Biochemist: The target is a DUF1842 domain-containing protein from Caulobacter.

Target sequence: MTAEVGTLHTQKTASDVLGLYFVKAVVGNAGTPGAPLVNLALSVQAASGHVAGIAEITQAVPGGNHRFPVTGQIYQTGFGPNHQLVSLQGEFVYSVPPPAIGSFLANFTAALSVDQQWNGSGGFNYVTTHVENVPVKNIA

Starting minibinder: DEERERERRWRQFIQLARIFIHFMRNGKMSPRSARLIYRVLLKQLEEAPDDPQRVRFARHLLKRIKKMMRRLQ

Backbone model:
């Protein structure tokens, strides 16, 4: 199928013209059983540093899986190879695991220190969980 | 050019610290978010110390930020 190759060479998306870049990354200790992980699928506006996308929390506990939109900002800090500070925030409805009944609006926040390839370290909060100083790894 | 890059990064760090302090003073930042950002800034300073005078000043700024975070809690 040569049409797919030719189409890819001539196609420019609106995101390419606007300087948008896409990132997939994982935040957390992926090799540690039971550790919460945050899977990020983000678009980045290179000129402004504005970030938007989807976060997915996975953790092998009741009420440990959530998928929700996030927004955020990249700041260029100036120290070391991991000189980008990424601040993310989002909200999601948390349903209390059985046998309890109820739900409430929970906050997600994250702060990451990454290089240009989005590798580095960071932390996040969701519900009562606070995680800091864990790896950030680009999924490419 | 390398000196220009170091100067640019230094100004960016100072600007970020000002923004951080502003958000904390105006209640625009939760204590949990503030702690995460503080830890990132601290780690960035530890990974690439620069001019000793600038490192001392940056540590002073981070100590002030830490004191502000305690008052928010």
């Amino acid at each position: 199928m040569t049409a797919e190759v030719g189409t890819l060479h001539t196609q420019k998306t609106a995101s390419d013209v606007l300087g948008l870049y896409f990132v997939k990354a994982v935040v957390g200790n992926a090799g540690t059983p039971g550790a919460p992980l945050v899977n990020l699928a983000l678009s980045v506006q290179a000129a402004s540093g504005h970030v938007a996308g989807i976060a997915e929390i996975t953790q092998a506990v009741p009420g440990g899986n959530h998928r929700f939109p996030v927004t955020g900002q990249i700041y260029q800090t100036g120290f070391g190879p991991n000189h980008q500070l990424v601040s993310l925030q989002g909200e999601f409805v948390y349903s209390v695991p059985p046998p309890a009944i109820g739900s409430f609006l929970a906050n997600f926040t994250a702060a990451l220190s990454v290089d240009q390839q989005w590798n580095g370290s960071g932390g996040f909060n969701y519900v009562t969980t606070h995680v800091e100083n864990v790896p950030v790894k680009n999924i490419a | 050019d390398e000196e220009r890059e170091r100067e640019r990064r230094w100004r960016q760090f100072i600007q970020l610290a000002r923004i951080f302090i502003h958000f904390m003073r105006n209640g625009k930042m939760s204590p949990r978010s503030a702690r995460l950002i503080y830890r990132v800034l601290l780690k960035q300073l530890e990974e690439a110390p620069d001019d000793p005078q600038r490192v001392r000043f940056a540590r002073h700024l981070l100590k002030r930020i830490k004191k502000m975070m305690r008052r928010l809690q």

Structural biologist: The structures here are computed, and every effect on binding comes from calculation rather than experiment.

Biochemist: The first variant puts phenylalanine in place of the binder's Ile37 and isoleucine in place of Gln44, both in helix 2. Ile37 grazes the target's Leu85 and Ala111, while Gln44 hydrogen-bonds to Thr77, Ser113 and the Asn82 backbone.

Structural biologist: The predicted effect is negative, and no reliable pose emerges. Isoleucine's side chain cannot form those hydrogen bonds, a possible cause, though the substitutions aren't separated.

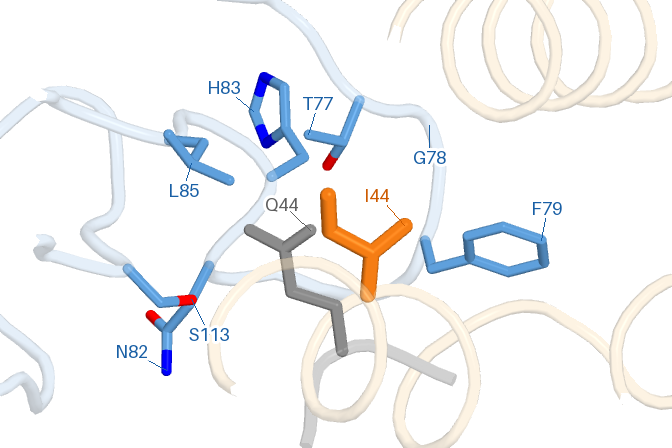
Isoleucine in place of Gln44, overlaid on the earlier pose near Thr77, Asn82 and Ser113, with the old side chain gray, the new orange and target residues blue. These views use one predicted model apiece and draw its polar contacts as dashes; a bond that most other predictions lack is treated as absent in the text.

Biochemist: What about prolines in place of Phe13 and Leu36, with glutamate in place of Arg32? On the target, Phe13 meets Thr77 and Phe79, Leu36 covers Ala110, Phe124 and their neighbors, and Arg32 hydrogen-bonds to Asn125 and nearby backbone.

Structural biologist: Their predicted effect is negative, leaving the placement uncertain. Prolines probably disrupt both contacting helices, and glutamate lacks arginine's hydrogen-bond donors.

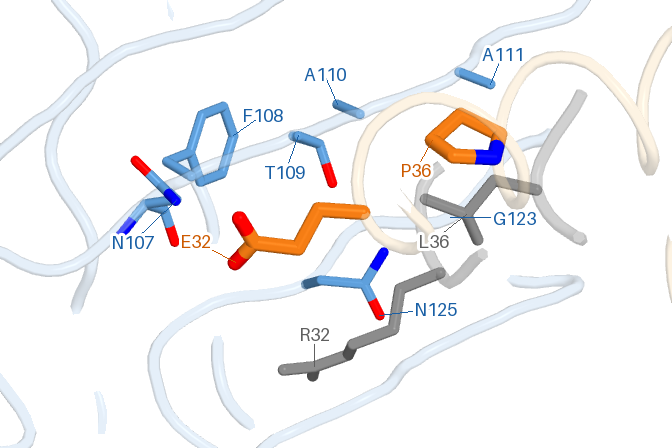
Proline in place of Leu36 and glutamate in place of Arg32, overlaid on the earlier pose near target Ala110 and Asn125.

Biochemist: Take glutamine in place of Arg9, tyrosine in place of Gln44 and asparagine in place of Glu47. Arg9 rests on the target's Gly78, Gln44 bonds around Thr77, and Glu47 brushes Asn82.

Structural biologist: The predicted effect is negative, with no dependable complex. Tyrosine may fit glutamine's polar site poorly, but any of the three could be responsible.

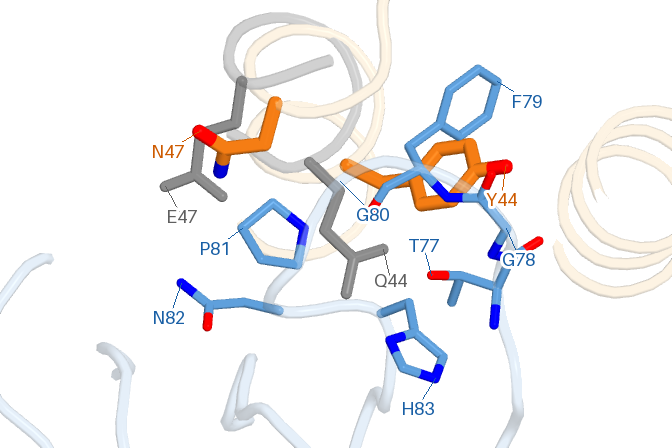
Tyrosine in place of Gln44 and asparagine in place of Glu47, overlaid on the earlier pose near target Thr77 and Asn82.

Biochemist: Next come histidine in place of Arg9, leucine in place of Ile19, glutamine in place of Ser33 and phenylalanine in place of Ile37. Arg9 touches the target's Gly78, Ser33 touches Thr109, Ile37 skims Leu85 and Ala111, and Ile19 has no consistent partner.

Structural biologist: Together they have a positive predicted effect and become the baseline. His9 meets the target's Phe79, Leu19 reaches Tyr75, Gln33 stays on Thr109, and Phe37 lies against Leu85, Ser87 and Ala111. Fuller coverage of the strands may help, though no substitution can take sole credit. Phe37's presence here points to Ile44 as the earlier problem.

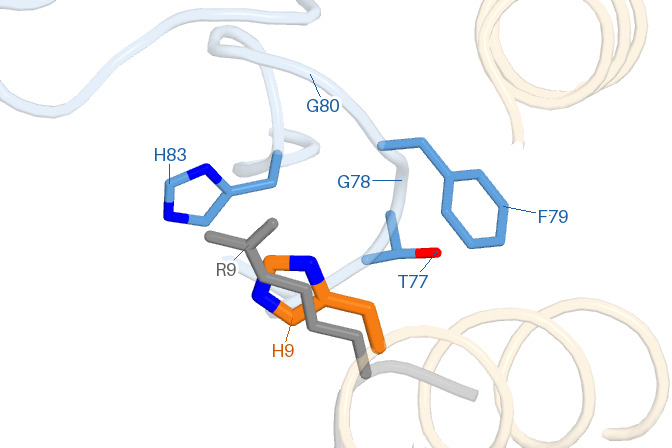
Histidine in place of Arg9, near target Gly78 and Phe79.

Biochemist: And glycine in place of Ala48, the loop residue against the target's Phe79?

Structural biologist: That has a strongly negative predicted effect, and the pose becomes unreliable. Glycine removes a methyl group from the ring's surface and may loosen the loop after helix 2.

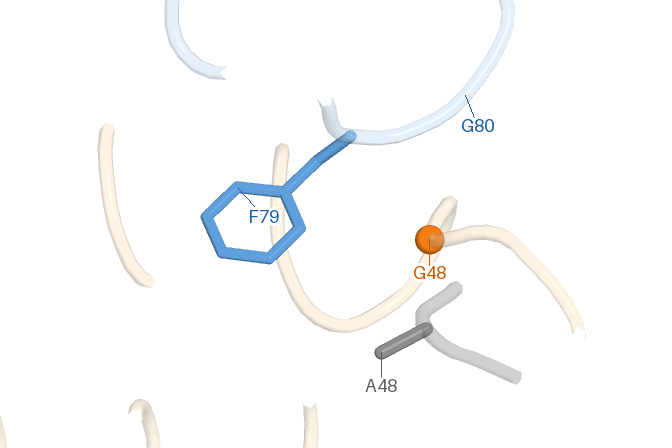
Glycine in place of Ala48, beside target Phe79.

Biochemist: Consider serine in place of Asp1 and leucine in place of Val40. Asp1 makes no lasting contact, while Val40 sits on the target's Leu85, Ala111 and Ser113.

Structural biologist: The predicted effect is positive, so both carry forward. Leu40 keeps those partners and adds Leu112, while the binder's Phe20 and Phe23 reach the target's Tyr75. Ser1 stays uninvolved, so leucine's longer reach is the likelier explanation, although it isn't isolated.

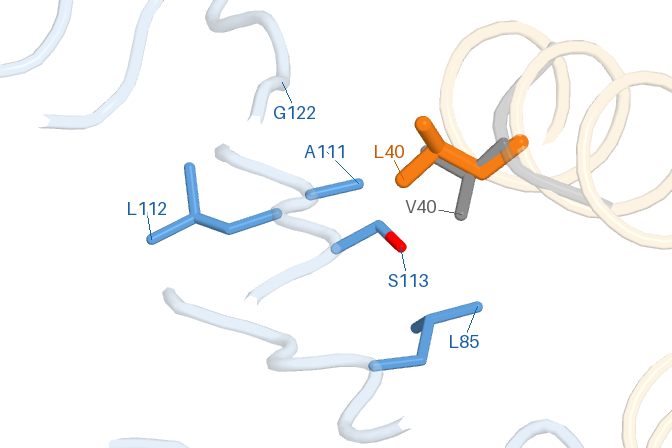
Leucine in place of Val40, among target Leu85, Ala111, Leu112 and Ser113.

Biochemist: Now arginine in place of Gln12, lysine in place of Arg39, and methionines in place of Phe37 and Gln44. Gln12 touches the target's Gln76, Arg39 pairs with Glu132, Phe37 covers Leu85 through Ser87 and Ala111, and Gln44 bonds around Thr77.

Structural biologist: The predicted effect is sharply negative, without a trustworthy pose. Losing both an aromatic face and the amide at 44 may outweigh the positive charge kept at 39.

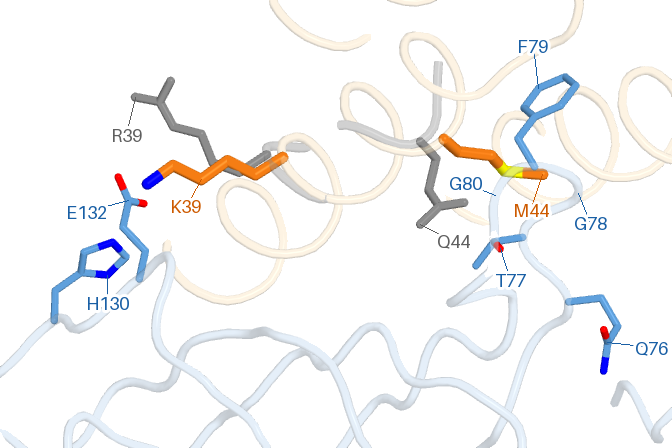
Methionine in place of Gln44 and lysine in place of Arg39, overlaid on the earlier pose near target Thr77 and Glu132.

Biochemist: How about leucine in place of Phe13, isoleucine in place of Leu40 and glutamine in place of Lys43? Phe13 leans on the target's Phe79, Leu40 on Leu85 and Ala111 through Ser113, and Lys43 hydrogen-bonds to Ser121 and Asn133.

Structural biologist: This set has a large negative predicted effect, and its placement is unresolved. The first two remain hydrophobic, so shape may matter, but losing lysine could contribute too.

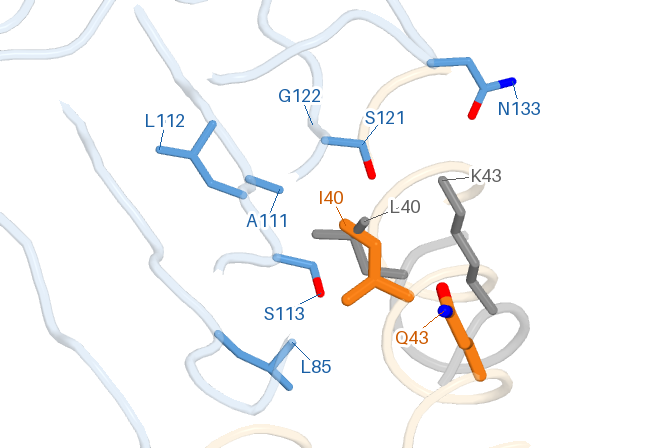
Isoleucine in place of Leu40 and glutamine in place of Lys43, near target Leu85, Ser113 and Ser121.

Biochemist: What of isoleucine in place of Leu16, which lies in helix 1 against the target's Tyr75 and Thr77?

Structural biologist: Its predicted effect is strongly positive, giving a new baseline. Ile16 keeps the same partners, and the binder's Phe23 and Lys43 each lose one, so contacts don't explain the gain. Branching nearer the backbone may simply fit better.

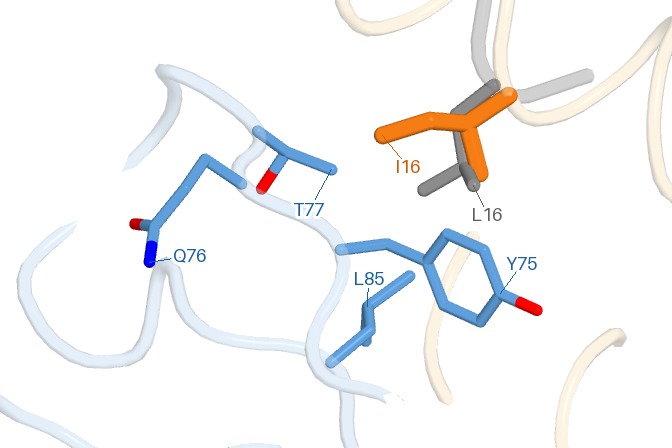
Isoleucine in place of Leu16, beside target Tyr75 and Thr77.

Biochemist: Then valine in place of Phe20, which also touches the target's Tyr75?

Structural biologist: The predicted effect is positive, and valine stays. It makes no regular target contact, but the binder's Ile16 now reaches the target's Leu85, while Phe37 loses Leu85 and Val86. Removing bulk may let helix 1 settle differently.

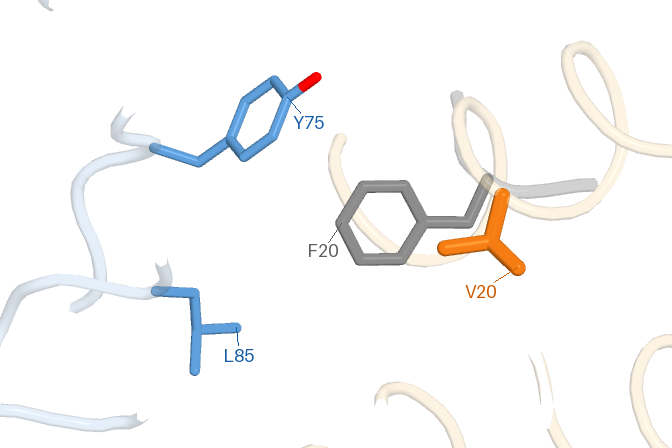
Valine in place of Phe20, near target Tyr75 and Leu85.

Biochemist: Suppose phenylalanine goes in place of Trp10, which rests on the target's Phe79.

Structural biologist: The predicted effect is heavily negative, and no convincing pose remains. Aromatic character alone seems insufficient, and tryptophan's broader ring may be needed against this loop.

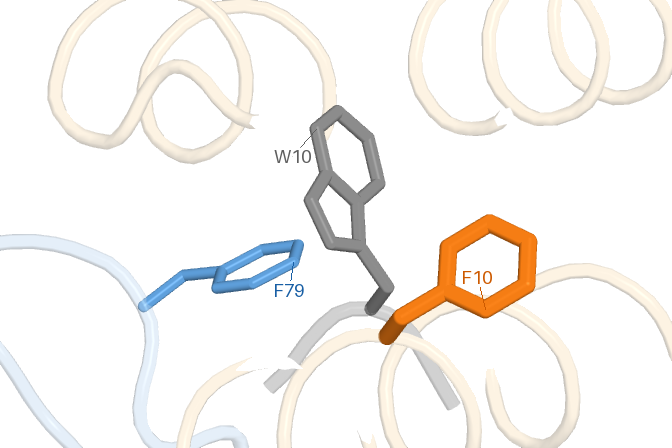
Phenylalanine in place of Trp10, beside target Phe79.

Biochemist: Another variant has glutamates in place of Gln12 and Gln33, histidine in place of Phe13 and aspartate in place of Ser30. Gln12 bonds to the target's Gly78 backbone, and Gln33 to that of Leu88 and Ala110. Phe13 touches Phe79, and Ser30 grazes Thr109.

Structural biologist: A strongly negative effect is predicted, with the pose in doubt. Glutamate cannot donate hydrogen bonds as glutamine does, and burying new charges is costly, so several causes are plausible.

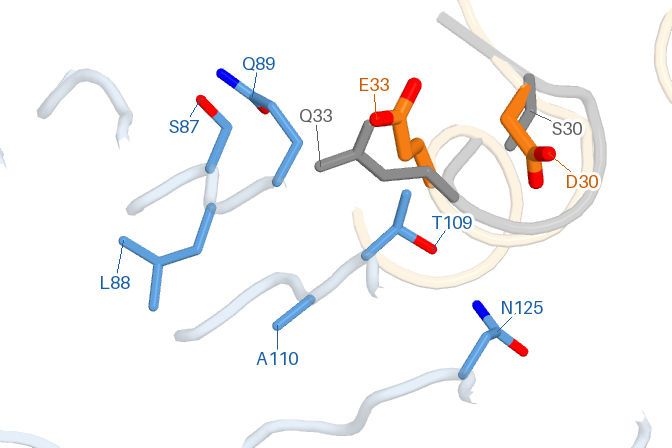
Glutamate in place of Gln33 and aspartate in place of Ser30, overlaid on the earlier pose near target Leu88, Thr109 and Ala110.

Biochemist: What happens with just tryptophan in place of Gln44, which bonds to the target's Thr77 and Asn82 backbone?

Structural biologist: The predicted effect is markedly negative, with no secure docking. A bulky, rigid ring probably cannot reproduce the slender amide's fit between loop and strand.

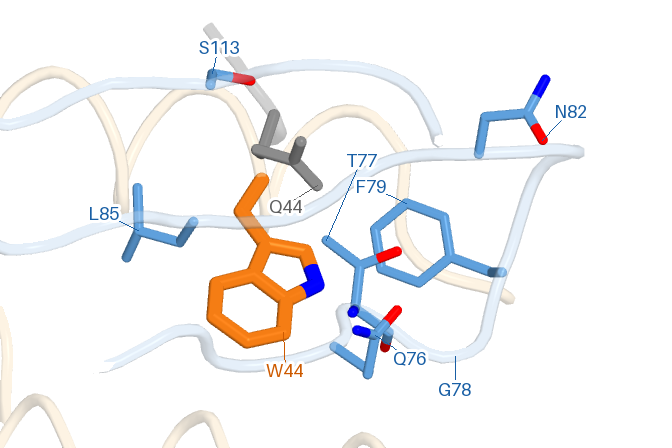
Tryptophan in place of Gln44, near target Thr77, Asn82 and Ser113.

Biochemist: Combine phenylalanine in place of Trp10, isoleucine in place of Leu36, methionine in place of Phe37 and arginine in place of Gln44. On the target, the originals respectively touch Phe79, the patch around Ala110 and Phe124, Ser87 and Ala111, and Thr77 and Asn82.

Structural biologist: The combination's predicted effect is strongly negative, and its pose is unreliable. Phe10 does that alone, so we learn little about the others.

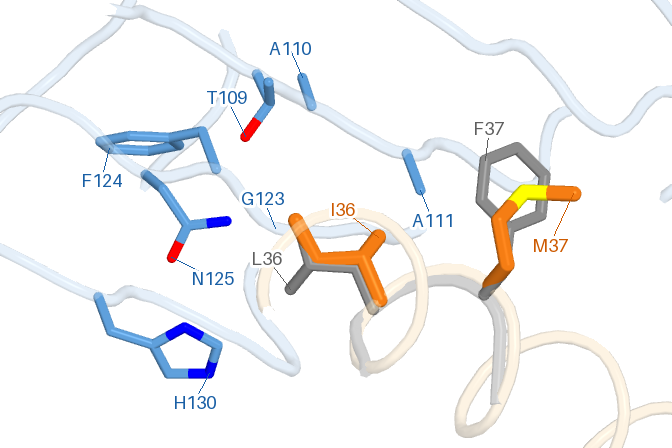
Isoleucine in place of Leu36 and methionine in place of Phe37, overlaid on the earlier pose near target Ala110, Ala111 and Phe124.

Biochemist: Now glutamine in place of Phe23, leucine in place of Arg39 and isoleucine in place of Met69. Phe23 skims the target's Tyr75, Arg39 forms a salt bridge with Glu132, and Met69, in helix 3, has no stable target contact.

Structural biologist: Here the predicted effect is positive, and all three join the baseline. Leu39 lies against Glu132, Gln23 still only brushes Tyr75, and Ile69 stays clear. The binder's Gln33 regains a hydrogen bond to the target's Ser87. The salt bridge at 39 appears dispensable, but the source of the gain is unclear.

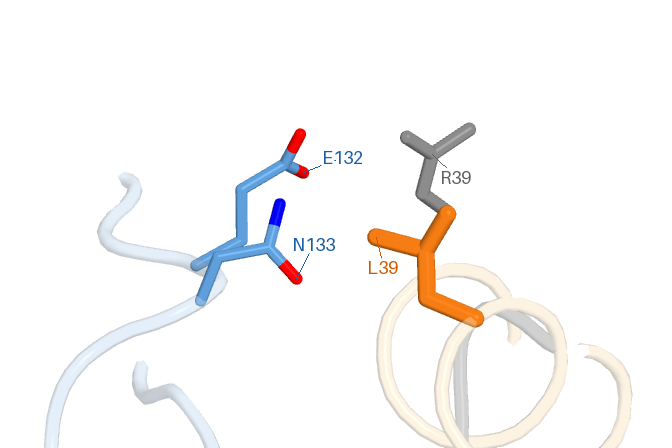
Leucine in place of Arg39, beside target Glu132.

Biochemist: What about arginine in place of Gln44 with glycine in place of Ala48? Both originals touch the target's Phe79, and Gln44 bonds to its backbone, Thr77 and Asn82.

Structural biologist: The pair has a large negative predicted effect. Arg44 bonds to Thr77, Ser113 and Asn82 but leaves Phe79. Gly48 hardly reaches that ring, and the binder's Glu47 loses it too. Uncovering Phe79 is the likely cost, consistent with glycine's effect alone.

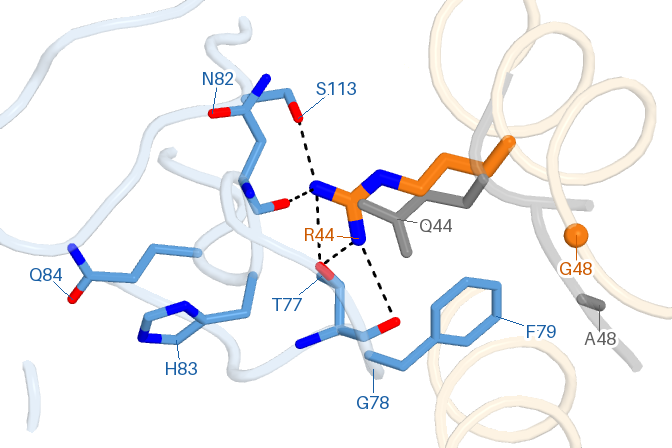
Arginine in place of Gln44 and glycine in place of Ala48, near target Thr77, Phe79 and Asn82.

Biochemist: And leucine in place of Trp10 with threonine in place of Gln12? Trp10 contacts the target's Phe79, and Gln12 spans Gln76 and Thr77.

Structural biologist: The predicted effect is steeply negative. Leu10 still meets Phe79, Thr12 keeps only Thr77, and hydrogen bonds shift elsewhere. As with phenylalanine, a smaller residue at 10 may cover too little, though threonine could share the blame.

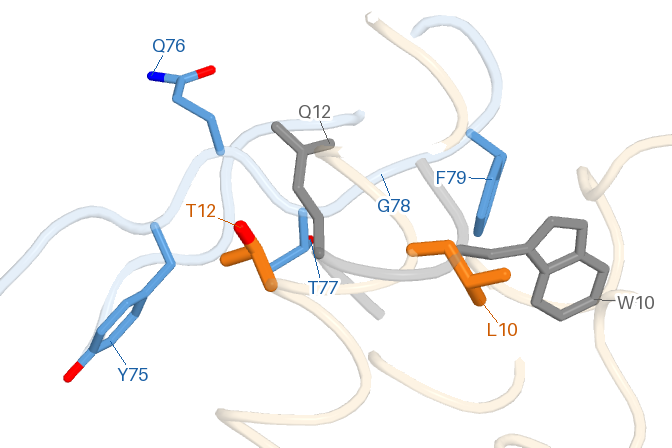
Threonine in place of Gln12 and leucine in place of Trp10, near target Gln76, Thr77 and Phe79.

Biochemist: Take glutamates in place of Arg32 and Arg35, asparagine in place of Glu47 and aspartate in place of Pro49. Arg32 bonds to the target's Asn125, Val127 and Thr129, Arg35 pairs with Glu132, and Glu47 and Pro49 touch Phe79.

Structural biologist: Their predicted effect is strongly negative. Glu32 keeps Asn125 but loses the Val127 and Thr129 backbone, Glu35 puts like charge beside Glu132, and neither Asn47 nor Asp49 holds Phe79. Repulsion and lost contacts probably combine.

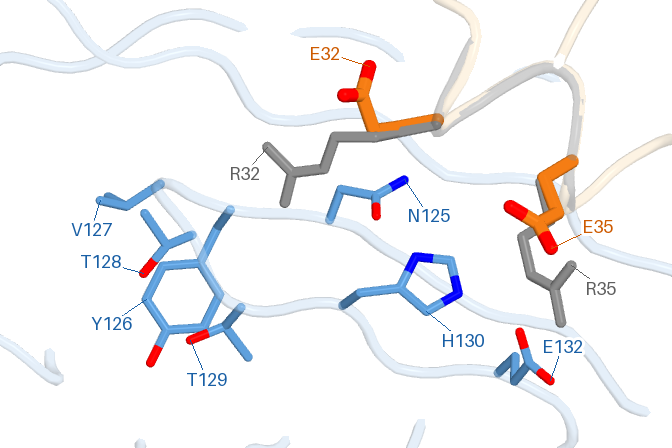
Glutamates in place of Arg32 and Arg35, near target Asn125, Val127, Thr129 and Glu132.

Biochemist: Which design is best overall?

Structural biologist: The baseline that gained Gln23, Leu39 and Ile69. Its modelled interface is confident, and its predicted binding is far better than the start's.

Final sequence: SEERERERHWRQFIQIARLVIHQMRNGKMSPRQARLFYLLLLKQLEEAPDDPQRVRFARHLLKRIKKMIRRLQ

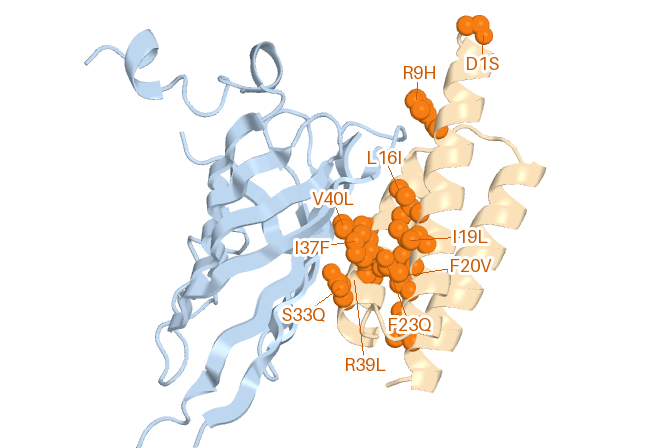
The final complex, with the target pale blue, the binder pale orange and side chains that differ from the start as orange spheres.

Biochemist: So what does this target want?

Structural biologist: The predictions favor surrounding the target's Phe79 with the binder's His9, Trp10, Phe13, Ala48 and Pro49, with the clearest evidence for tryptophan at 10 and a methyl group at 48. Over the strands they favor hydrophobic shapes: isoleucine at 16, leucine at 19, 36 and 40, and phenylalanine at 37, with compact valine at 20.

The preferred polar anchors are Gln44 at the target's Thr77 loop, Gln33 by Ser87, Arg32 around Asn125 and Arg35 opposite Glu132, although several change only in groups. They argue against replacing Gln44, shrinking residue 10, glycine at 48, prolines within the contacting helices and acidic side chains at 32, 33 or 35.